Substitution trials on a minibinder against a tetracyclin repressor-like protein

The starting design was a 66-residue minibinder, two helices joined by a loop, modelled against a bacterial tetracyclin repressor-like C-terminal domain-containing protein.

Target sequence: MAQGDPSQDAYAFLVQTCEQAIASGRFRPELQDPHEVAQILWSSRHGLVSLRIAKEHDDWVQWRDVQATATRLQDVMFTGLLRRGRASLGLT

Starting sequence: MTAEEIEELNREFLEIELQFLDRARGNGDYPEPFRRYDVKSFEFLRRLVRQAVELDERERRRRRRR

Predicted starting complex, target first:
């Protein structure tokens, strides 16, 4: 009789991966808590899906393609998480 | 808008969000489809984090070449 909650294990692995990414020095210096990074990523992806489900039939929302939006969301999120943002540009 | 004004707006809206979540908490448990979704989401996000680091490392190596 299995009694575990597999989401707990999966979350722990995500946190471990975020910890490794932080240790690599590639994230913005203010992002030093792997739980925070994991929760930012989780919240953004969850919101994309849960809002789409909750508001699917509201005709006032001009929903864009969910796959394209998900791809753009991950691009924006990782651009903001990585250290090389505006600081890597140097001069204007 | 100043950073202080942005923090104040965030704090005010977060209070509203938490009040709504508190009411929802009294209406039941986290739905089972979201629990299953969370497992898949965490697995996928782990892969994305690894890929982002790998691509950034390739980019840093490219910049160091002469």
């Amino acid at each position: 009789m299995a009694q575990g909650d597999p989401s707990q294990d999966a979350y722990a692995f995500l946190v471990q991966t975020c910890e490794q990414a932080i240790a690599s020095g590639r994230f913005r210096p203010e992002l030093q808590d792997p739980h925070e990074v994991a929760q930012i990523l989780w919240s953004s992806r969850h919101g994309l899906v849960s809002l789409r489900i909750a508001k699917e039939h509201d005709d006032w929302v001009q929903w864009r393609d969910v796959q394209a939006t998900a791809t753009r969301l991950q691009d924006v999120m990782f651009t903001g998480l990585l250290r090389r943002g505006r600081a890597s540009l140097g001069l204007t | 808008m100043t950073a202080e004004e942005i923090e104040e707006l965030n704090r005010e809206f977060l209070e509203i969000e938490l009040q709504f979540l508190d009411r929802a908490r009294g209406n039941g448990d986290y739905p089972e489809p979201f629990r299953r979704y969370d497992v898949k989401s965490f697995e996928f996000l782990r892969r994305l984090v690894r890929q982002a680091v790998e691509l950034d490392e390739r980019e840093r190596r490219r910049r160091r070449r002469r």

Helix 2 made most of the interface. Binder F42, L45 and V49 lay along a largely nonpolar surface that included target L14, L41, W42 and F78, while binder D56 and E57 formed salt bridges with target R26. All structures and binding effects were computed, not measured, and may be mistaken.

Each trial was built on, and compared with, the best design so far, called the template. Residues below belong to the binder unless marked as the target's.

Trial 1 made V39→K and R62→E in helix 2. V39 had rested on target P6 and S7, and R62 had no steady contact. The model said the pair left binding about the same, so the template stayed. K39 kept both contacts, probably because the hydrocarbon stem of lysine could stand in for valine.

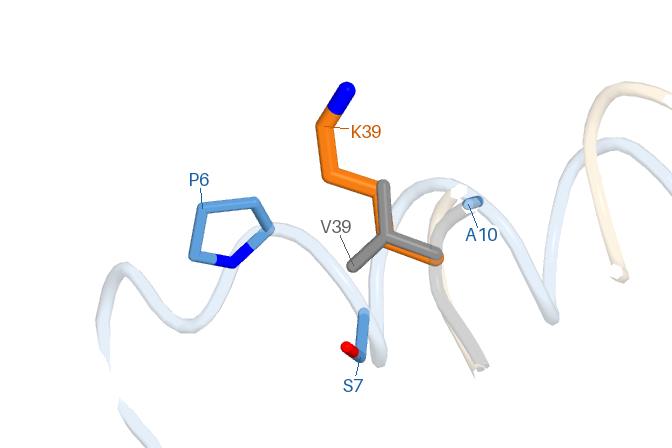
V39→K beside target P6, S7 and A10, with the old side chain gray, the new one orange and target residues blue. In every panel, a dashed line is a polar contact in that particular model; the text counts only contacts that most of the models share.

Trial 2 made R63→K near the end of helix 2, where arginine had grazed target S88. The predicted outcome was no real change in affinity, and the substitution was dropped. K63 kept the charge and had no steady partner, suggesting the lost contact mattered little.

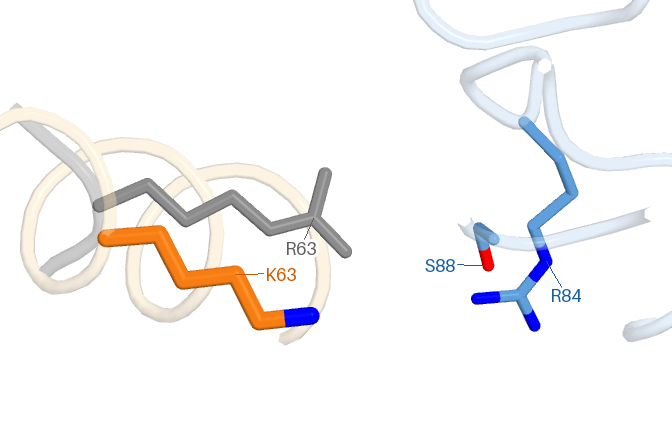
R63→K with target R84 and S88.

Trial 3 combined R11→L in helix 1 with A52→T in helix 2. R11 had no lasting contact, and A52 had packed against target F78. The variant was predicted to bind more strongly and became the template. T52 stayed on target F78, while L11 found no partner. Threonine may have covered the ring more fully, but the contacts did not explain the gain or assign it to either substitution.

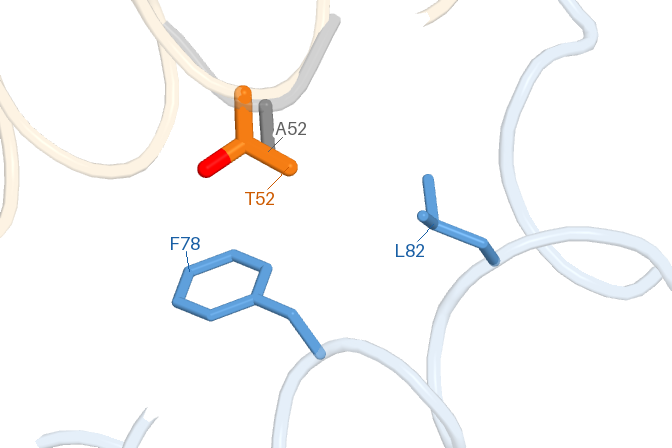
A52→T with target F78 and L82.

Trial 4 made S41→T and F42→L in helix 2. S41 had brushed target R45, and F42 had sat among target S7, A10, Y11, L14 and W42. In the model the pair appeared severely detrimental to binding, and it was discarded. The variant could not be placed reliably, so no contacts showed whether the β-branched threonine, the lost ring or their combination was responsible.

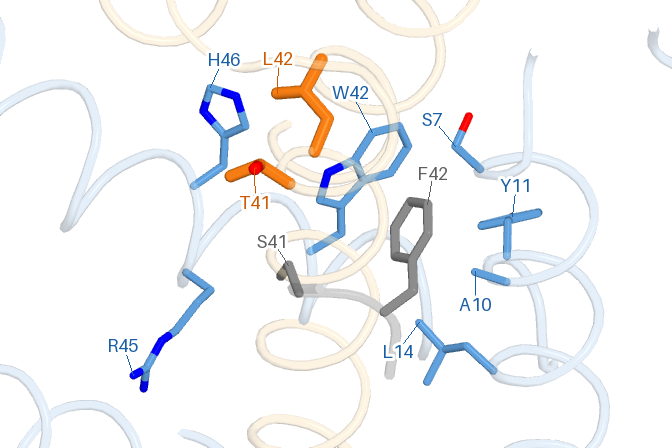
F42→L and S41→T laid onto the earlier design's pose, near target Y11, L14, W42 and R45.

Trial 5 made R60→E in helix 2, where arginine had lain close to the likewise positive target R26. The computed outcome against the template was a gain, and E60 was carried forward. It formed a salt bridge with target R26, and D56 gained one with target R84. Reversing the charge probably helped by relieving repulsion at this basic patch.

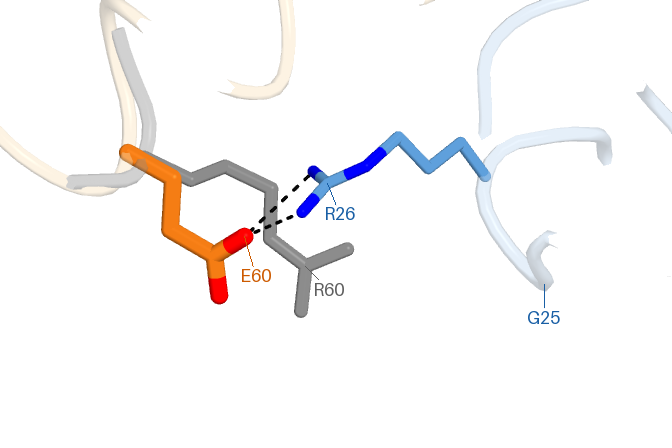
R60→E with target G25 and R26.

Trial 6 paired R25→K in helix 1 with Y30→D in the loop. R25 had no stable contact, and Y30 had hydrogen-bonded to target H46. The model said the pair strengthened the interface, and both entered the template. D30 lost that bond, but K25 packed against target I53 and hydrogen-bonded to its backbone. N10 gained hydrogen bonds to target R45 and A70, while D38 left target W42. Closer engagement of helix 1 may have outweighed the losses, though neither substitution was tested alone.

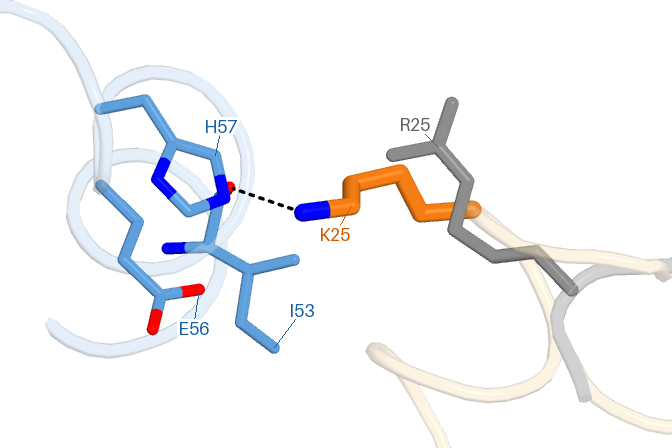
R25→K with target I53, E56 and H57, the old binder laid onto the new pose.

Trial 7 made V53→D and E60→Q in helix 2. V53 had packed against target A21, R26 and F27, and E60 had paired with target R26. The predicted outcome was a large loss of affinity, so the template stood. No dependable bound arrangement emerged. Burying a carboxylate on a partly nonpolar surface was a plausible cost, but it could not be separated from neutralizing E60.

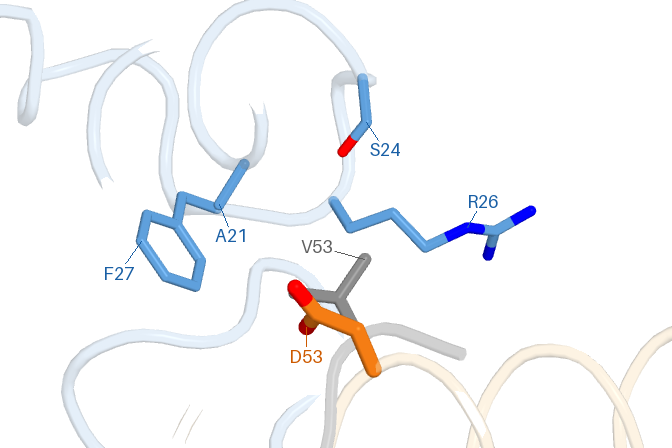
V53→D laid onto the earlier design's pose, with target A21, S24, R26 and F27.

Trial 8 made L18→A in helix 1 and L45→V in helix 2. L18 had touched target V49 and I53, and L45 had touched target L14, L41 and W42. The variant was predicted to bind less strongly and was set aside. A18 lost both contacts, V45 no longer reached target W42, and some helix 1 hydrogen bonds disappeared. Either shorter side chain could have left the interface underpacked.

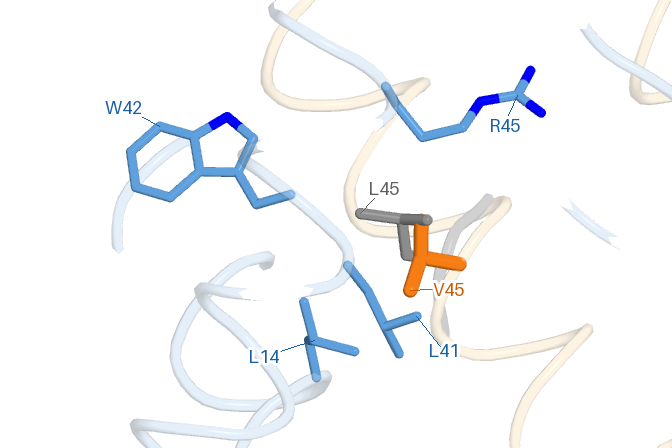
L45→V with target L14, L41, W42 and R45.

Trial 9 made F34→M and R63→A in helix 2. F34 by then had no steady contact, while R63 had hydrogen-bonded to the backbone of target A87 and sat near target R84. The pair appeared beneficial to predicted binding and was kept. Neither new residue engaged the target, but E60 now packed against target R84. Less positive charge near that arginine was a possible reason, although M34 could also have contributed.

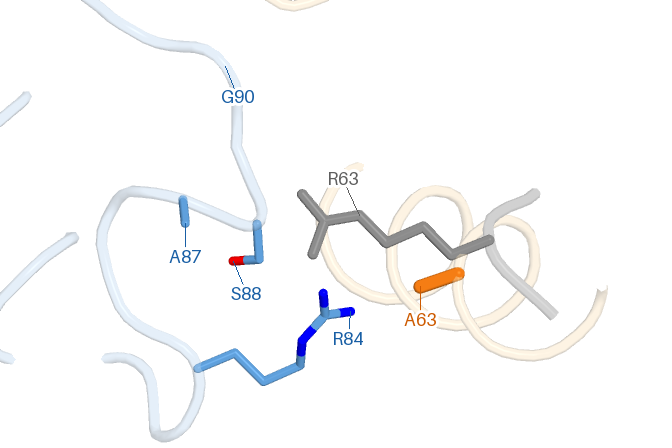
R63→A with target R84, A87 and S88.

Trial 10 made L14→V and L18→W in helix 1. L14 had lain against target V66, Q67 and A70, and L18 against target V49 and I53. The modelled outcome was a wash, leaving the template unchanged. V14 held only target V66, whereas W18 added target R52 and V66. Extra packing by the large ring may have offset what valine gave up.

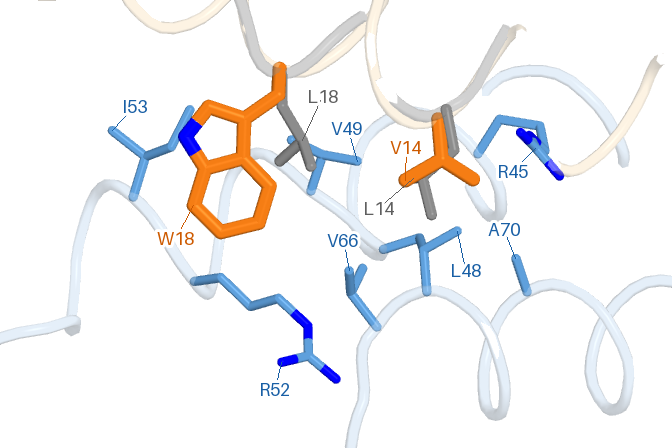
L14→V and L18→W with target V49, R52, I53, V66 and A70.

Trial 11 made L18→Y and A63→L. L18 had covered target V49 and I53, and A63 had no regular partner. The model said binding stayed about level, and neither was adopted. Y18 extended to target V66, L63 skimmed target R84, and L21 lost target I53. Position 18 seemed to accept an aromatic ring without clear profit.

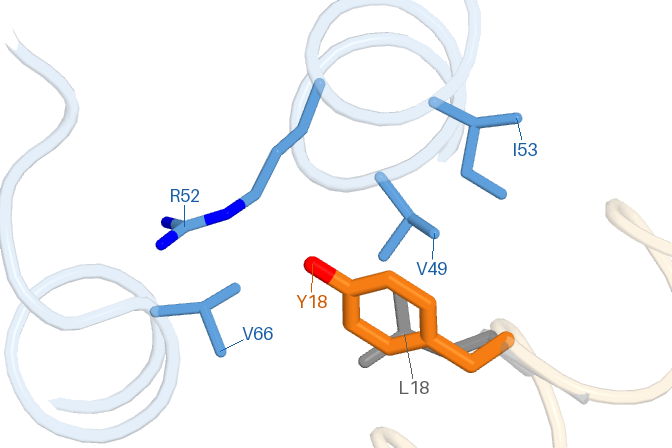
L18→Y with target V49, R52, I53 and V66.

Trial 12 made E17→V in helix 1 along with E60→Q. E17 had formed a salt bridge with target R45 and touched target V49, while E60 had bridged to target R26 and touched target R84. The prediction was a large drop in affinity, and the variant was rejected. V17 kept only target V49, Q60 hydrogen-bonded to target R26, and N10 lost its bonds to target R45 and A70. Disruption of the polar network around target R45 was a likely cost, though both salt bridges went at once.

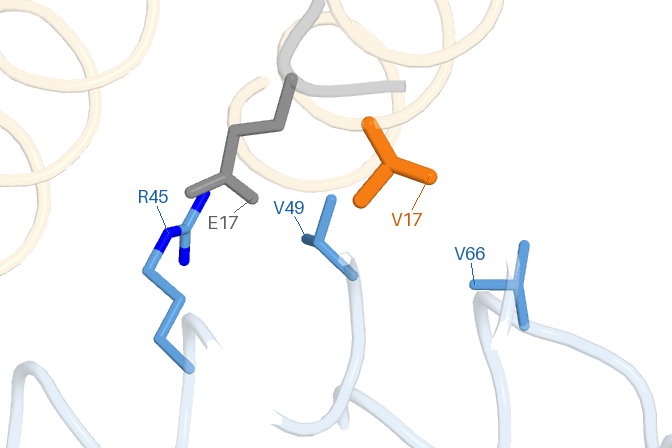
E17→V with target R45, V49 and V66.

Trial 13 made L55→F and E59→A in helix 2. The old residues had made only glancing contact with target L89 and R84, respectively. The variant was expected to bind more weakly than the template and was not kept. F55 grazed target S88, A59 packed against it, and E60 slipped off target R84. Removing an acid near the basic patch may have hurt, but the contacts gave no clear explanation.

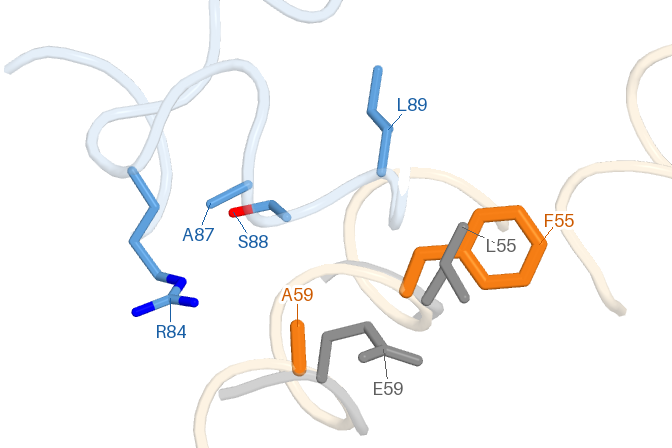
E59→A and L55→F with target R84, S88 and L89.

Trial 14 made D38→L and F42→L in helix 2. D38 had lightly touched target S7 and W42, and F42 had packed against target A10, Y11 and W42. The pair appeared very damaging to modelled binding, and the template was retained. The variant's placement was too uncertain to yield contacts. F42→L was shared with trial 4, but neither trial isolated it.

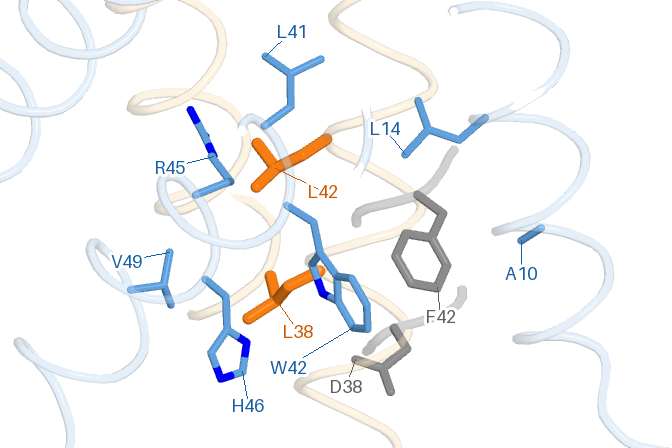
F42→L and D38→L laid onto the earlier design's pose, near target A10, L14, W42 and H46.

Trial 15 made R46→K and E60→F in helix 2. R46 had lain across target F13, L14 and T17, hydrogen-bonding to the threonine, and E60 had contacted target R26 and R84. Against the template, the computed outcome was about even, and neither was retained. K46 kept the packing without the hydrogen bond, and F60 rested on target R26. This suggested that avoiding a positive charge at position 60 mattered more than the salt bridge itself.

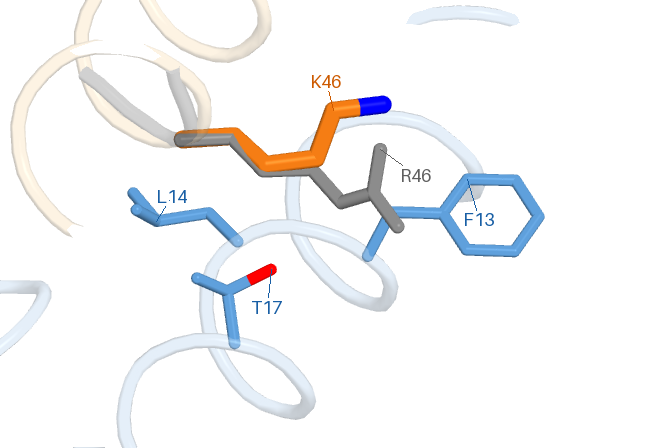
R46→K with target F13, L14 and T17.

Trial 16 made A3→S in helix 1 and E60→D. A3 had just reached target L89, and E60 had bridged to target R26 while leaning on target R84. The model said the interface was about as strong as before, so the template stayed. S3 remained marginal, and D60 formed salt bridges with both arginines. The extra ion pair apparently added little, as is common where water competes for charged groups.

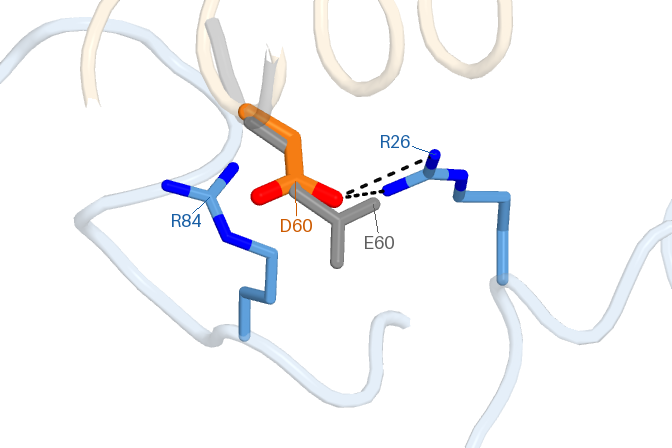
E60→D with target R26 and R84.

Trial 17 made T52→S and L55→I in helix 2. T52 had packed against target F78, and L55 had brushed target L89. The predicted outcome was a loss of affinity, and both were dropped. S52 still met target F78, and I55 grazed target L91. Losing threonine's methyl group may have thinned the packing, though such similar contacts left the cause open.

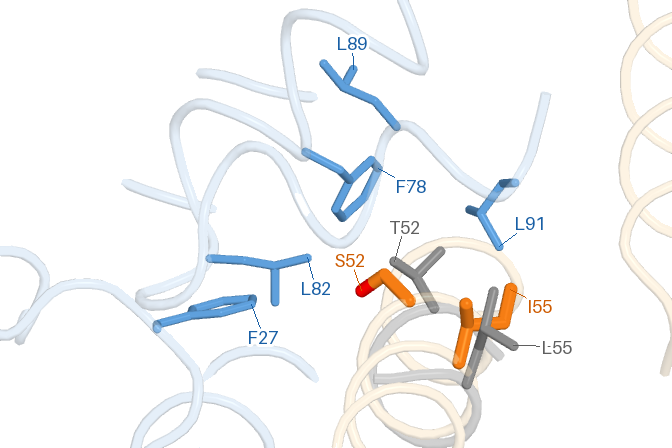
T52→S and L55→I with target F78, L82, L89 and L91.

Trial 18 made I6→E in helix 1 and L48→A in helix 2. I6 had scarcely touched target Q74, and L48 had packed against target Q74 and F78. The variant was predicted to bind more tightly and became the template. E6 hydrogen-bonded to target Q74, and A48 kept target F78. F44 also gained target Q74, and Y37 hydrogen-bonded to target H46. The glutamine may have been better served by a polar partner, a smaller neighbor or both.

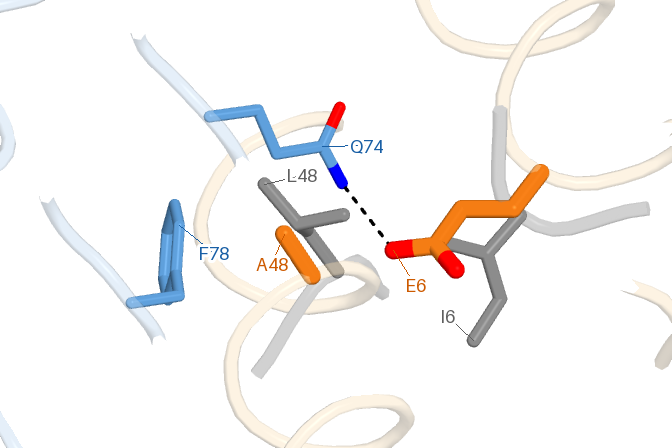
L48→A and I6→E with target Q74 and F78.

Trial 19 made F42→L and R47→I in helix 2. F42 had sat against target A10, Y11 and W42, and R47 had no persistent contact. The pair appeared beneficial to computed binding and was carried forward. L42 kept the same partners, I47 found none, and R35 gained a backbone hydrogen bond to target S7, which hardly explained the gain. Leucine evidently could fit here, so the losses in trials 4 and 14 may have come from the accompanying substitutions or the earlier templates.

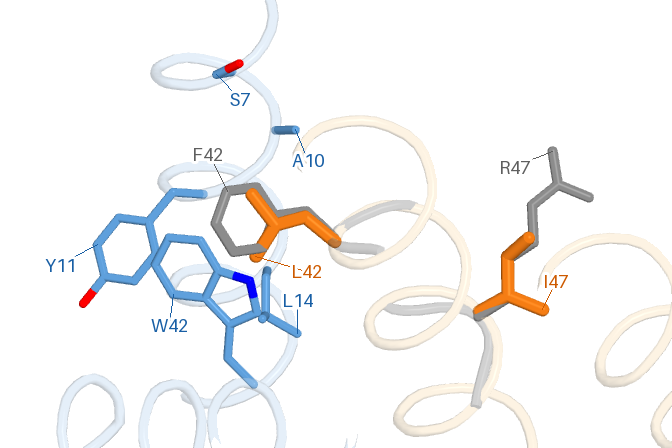
F42→L and R47→I with target S7, A10, Y11, L14 and W42.

The trial 19 variant was the best design overall, with a confidently modelled interface and far better predicted binding than the start. It carried I6→E, R11→L, R25→K, Y30→D, F34→M, F42→L, R47→I, L48→A, A52→T, R60→E and R63→A.

Final sequence: MTAEEEEELNLEFLEIELQFLDRAKGNGDDPEPMRRYDVKSLEFLRIAVRQTVELDEREERRARRR

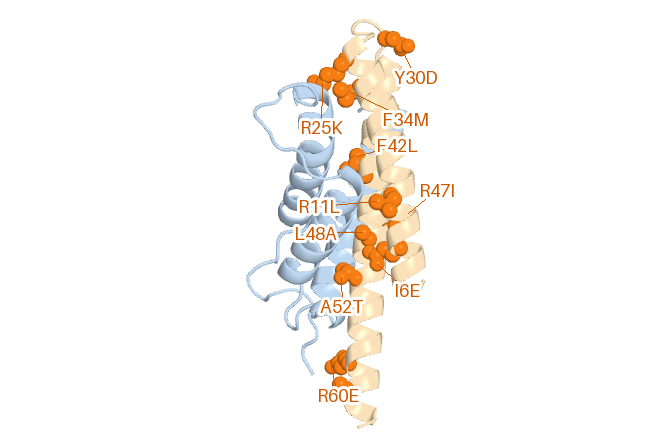
The whole final complex, with the target pale blue, the binder pale orange and side chains that differ from the start as orange spheres.

The predictions favored a binder that engaged this target with both helices. On helix 2, that meant nonpolar side chains: leucine or phenylalanine at 42 and leucine at 45 around target W42, and valines at 49 and 53 along target T17 to A21. Alanine at 48 and threonine at 52 suited target F78. On helix 1, they favored leucine-sized residues at 14, 18 and 21 against target V49, I53 and V66, with room for an aromatic ring at 18. They also favored polar partners, N10 and E17 for target R45 and E6 for target Q74. Near target R26 and R84, the preferred designs kept an acid at 56 and had no positive charge at 60, where replacing arginine with glutamate gave the only gain traced to a single substitution.

The predictions disfavored arginine facing that basic patch. Less certainly, because the substitutions came in pairs, they argued against a charge at 53, removing the acid at 17 or 59, shortening 18, 45 or 52, replacing L55, and placing leucine at 38 or threonine at 41.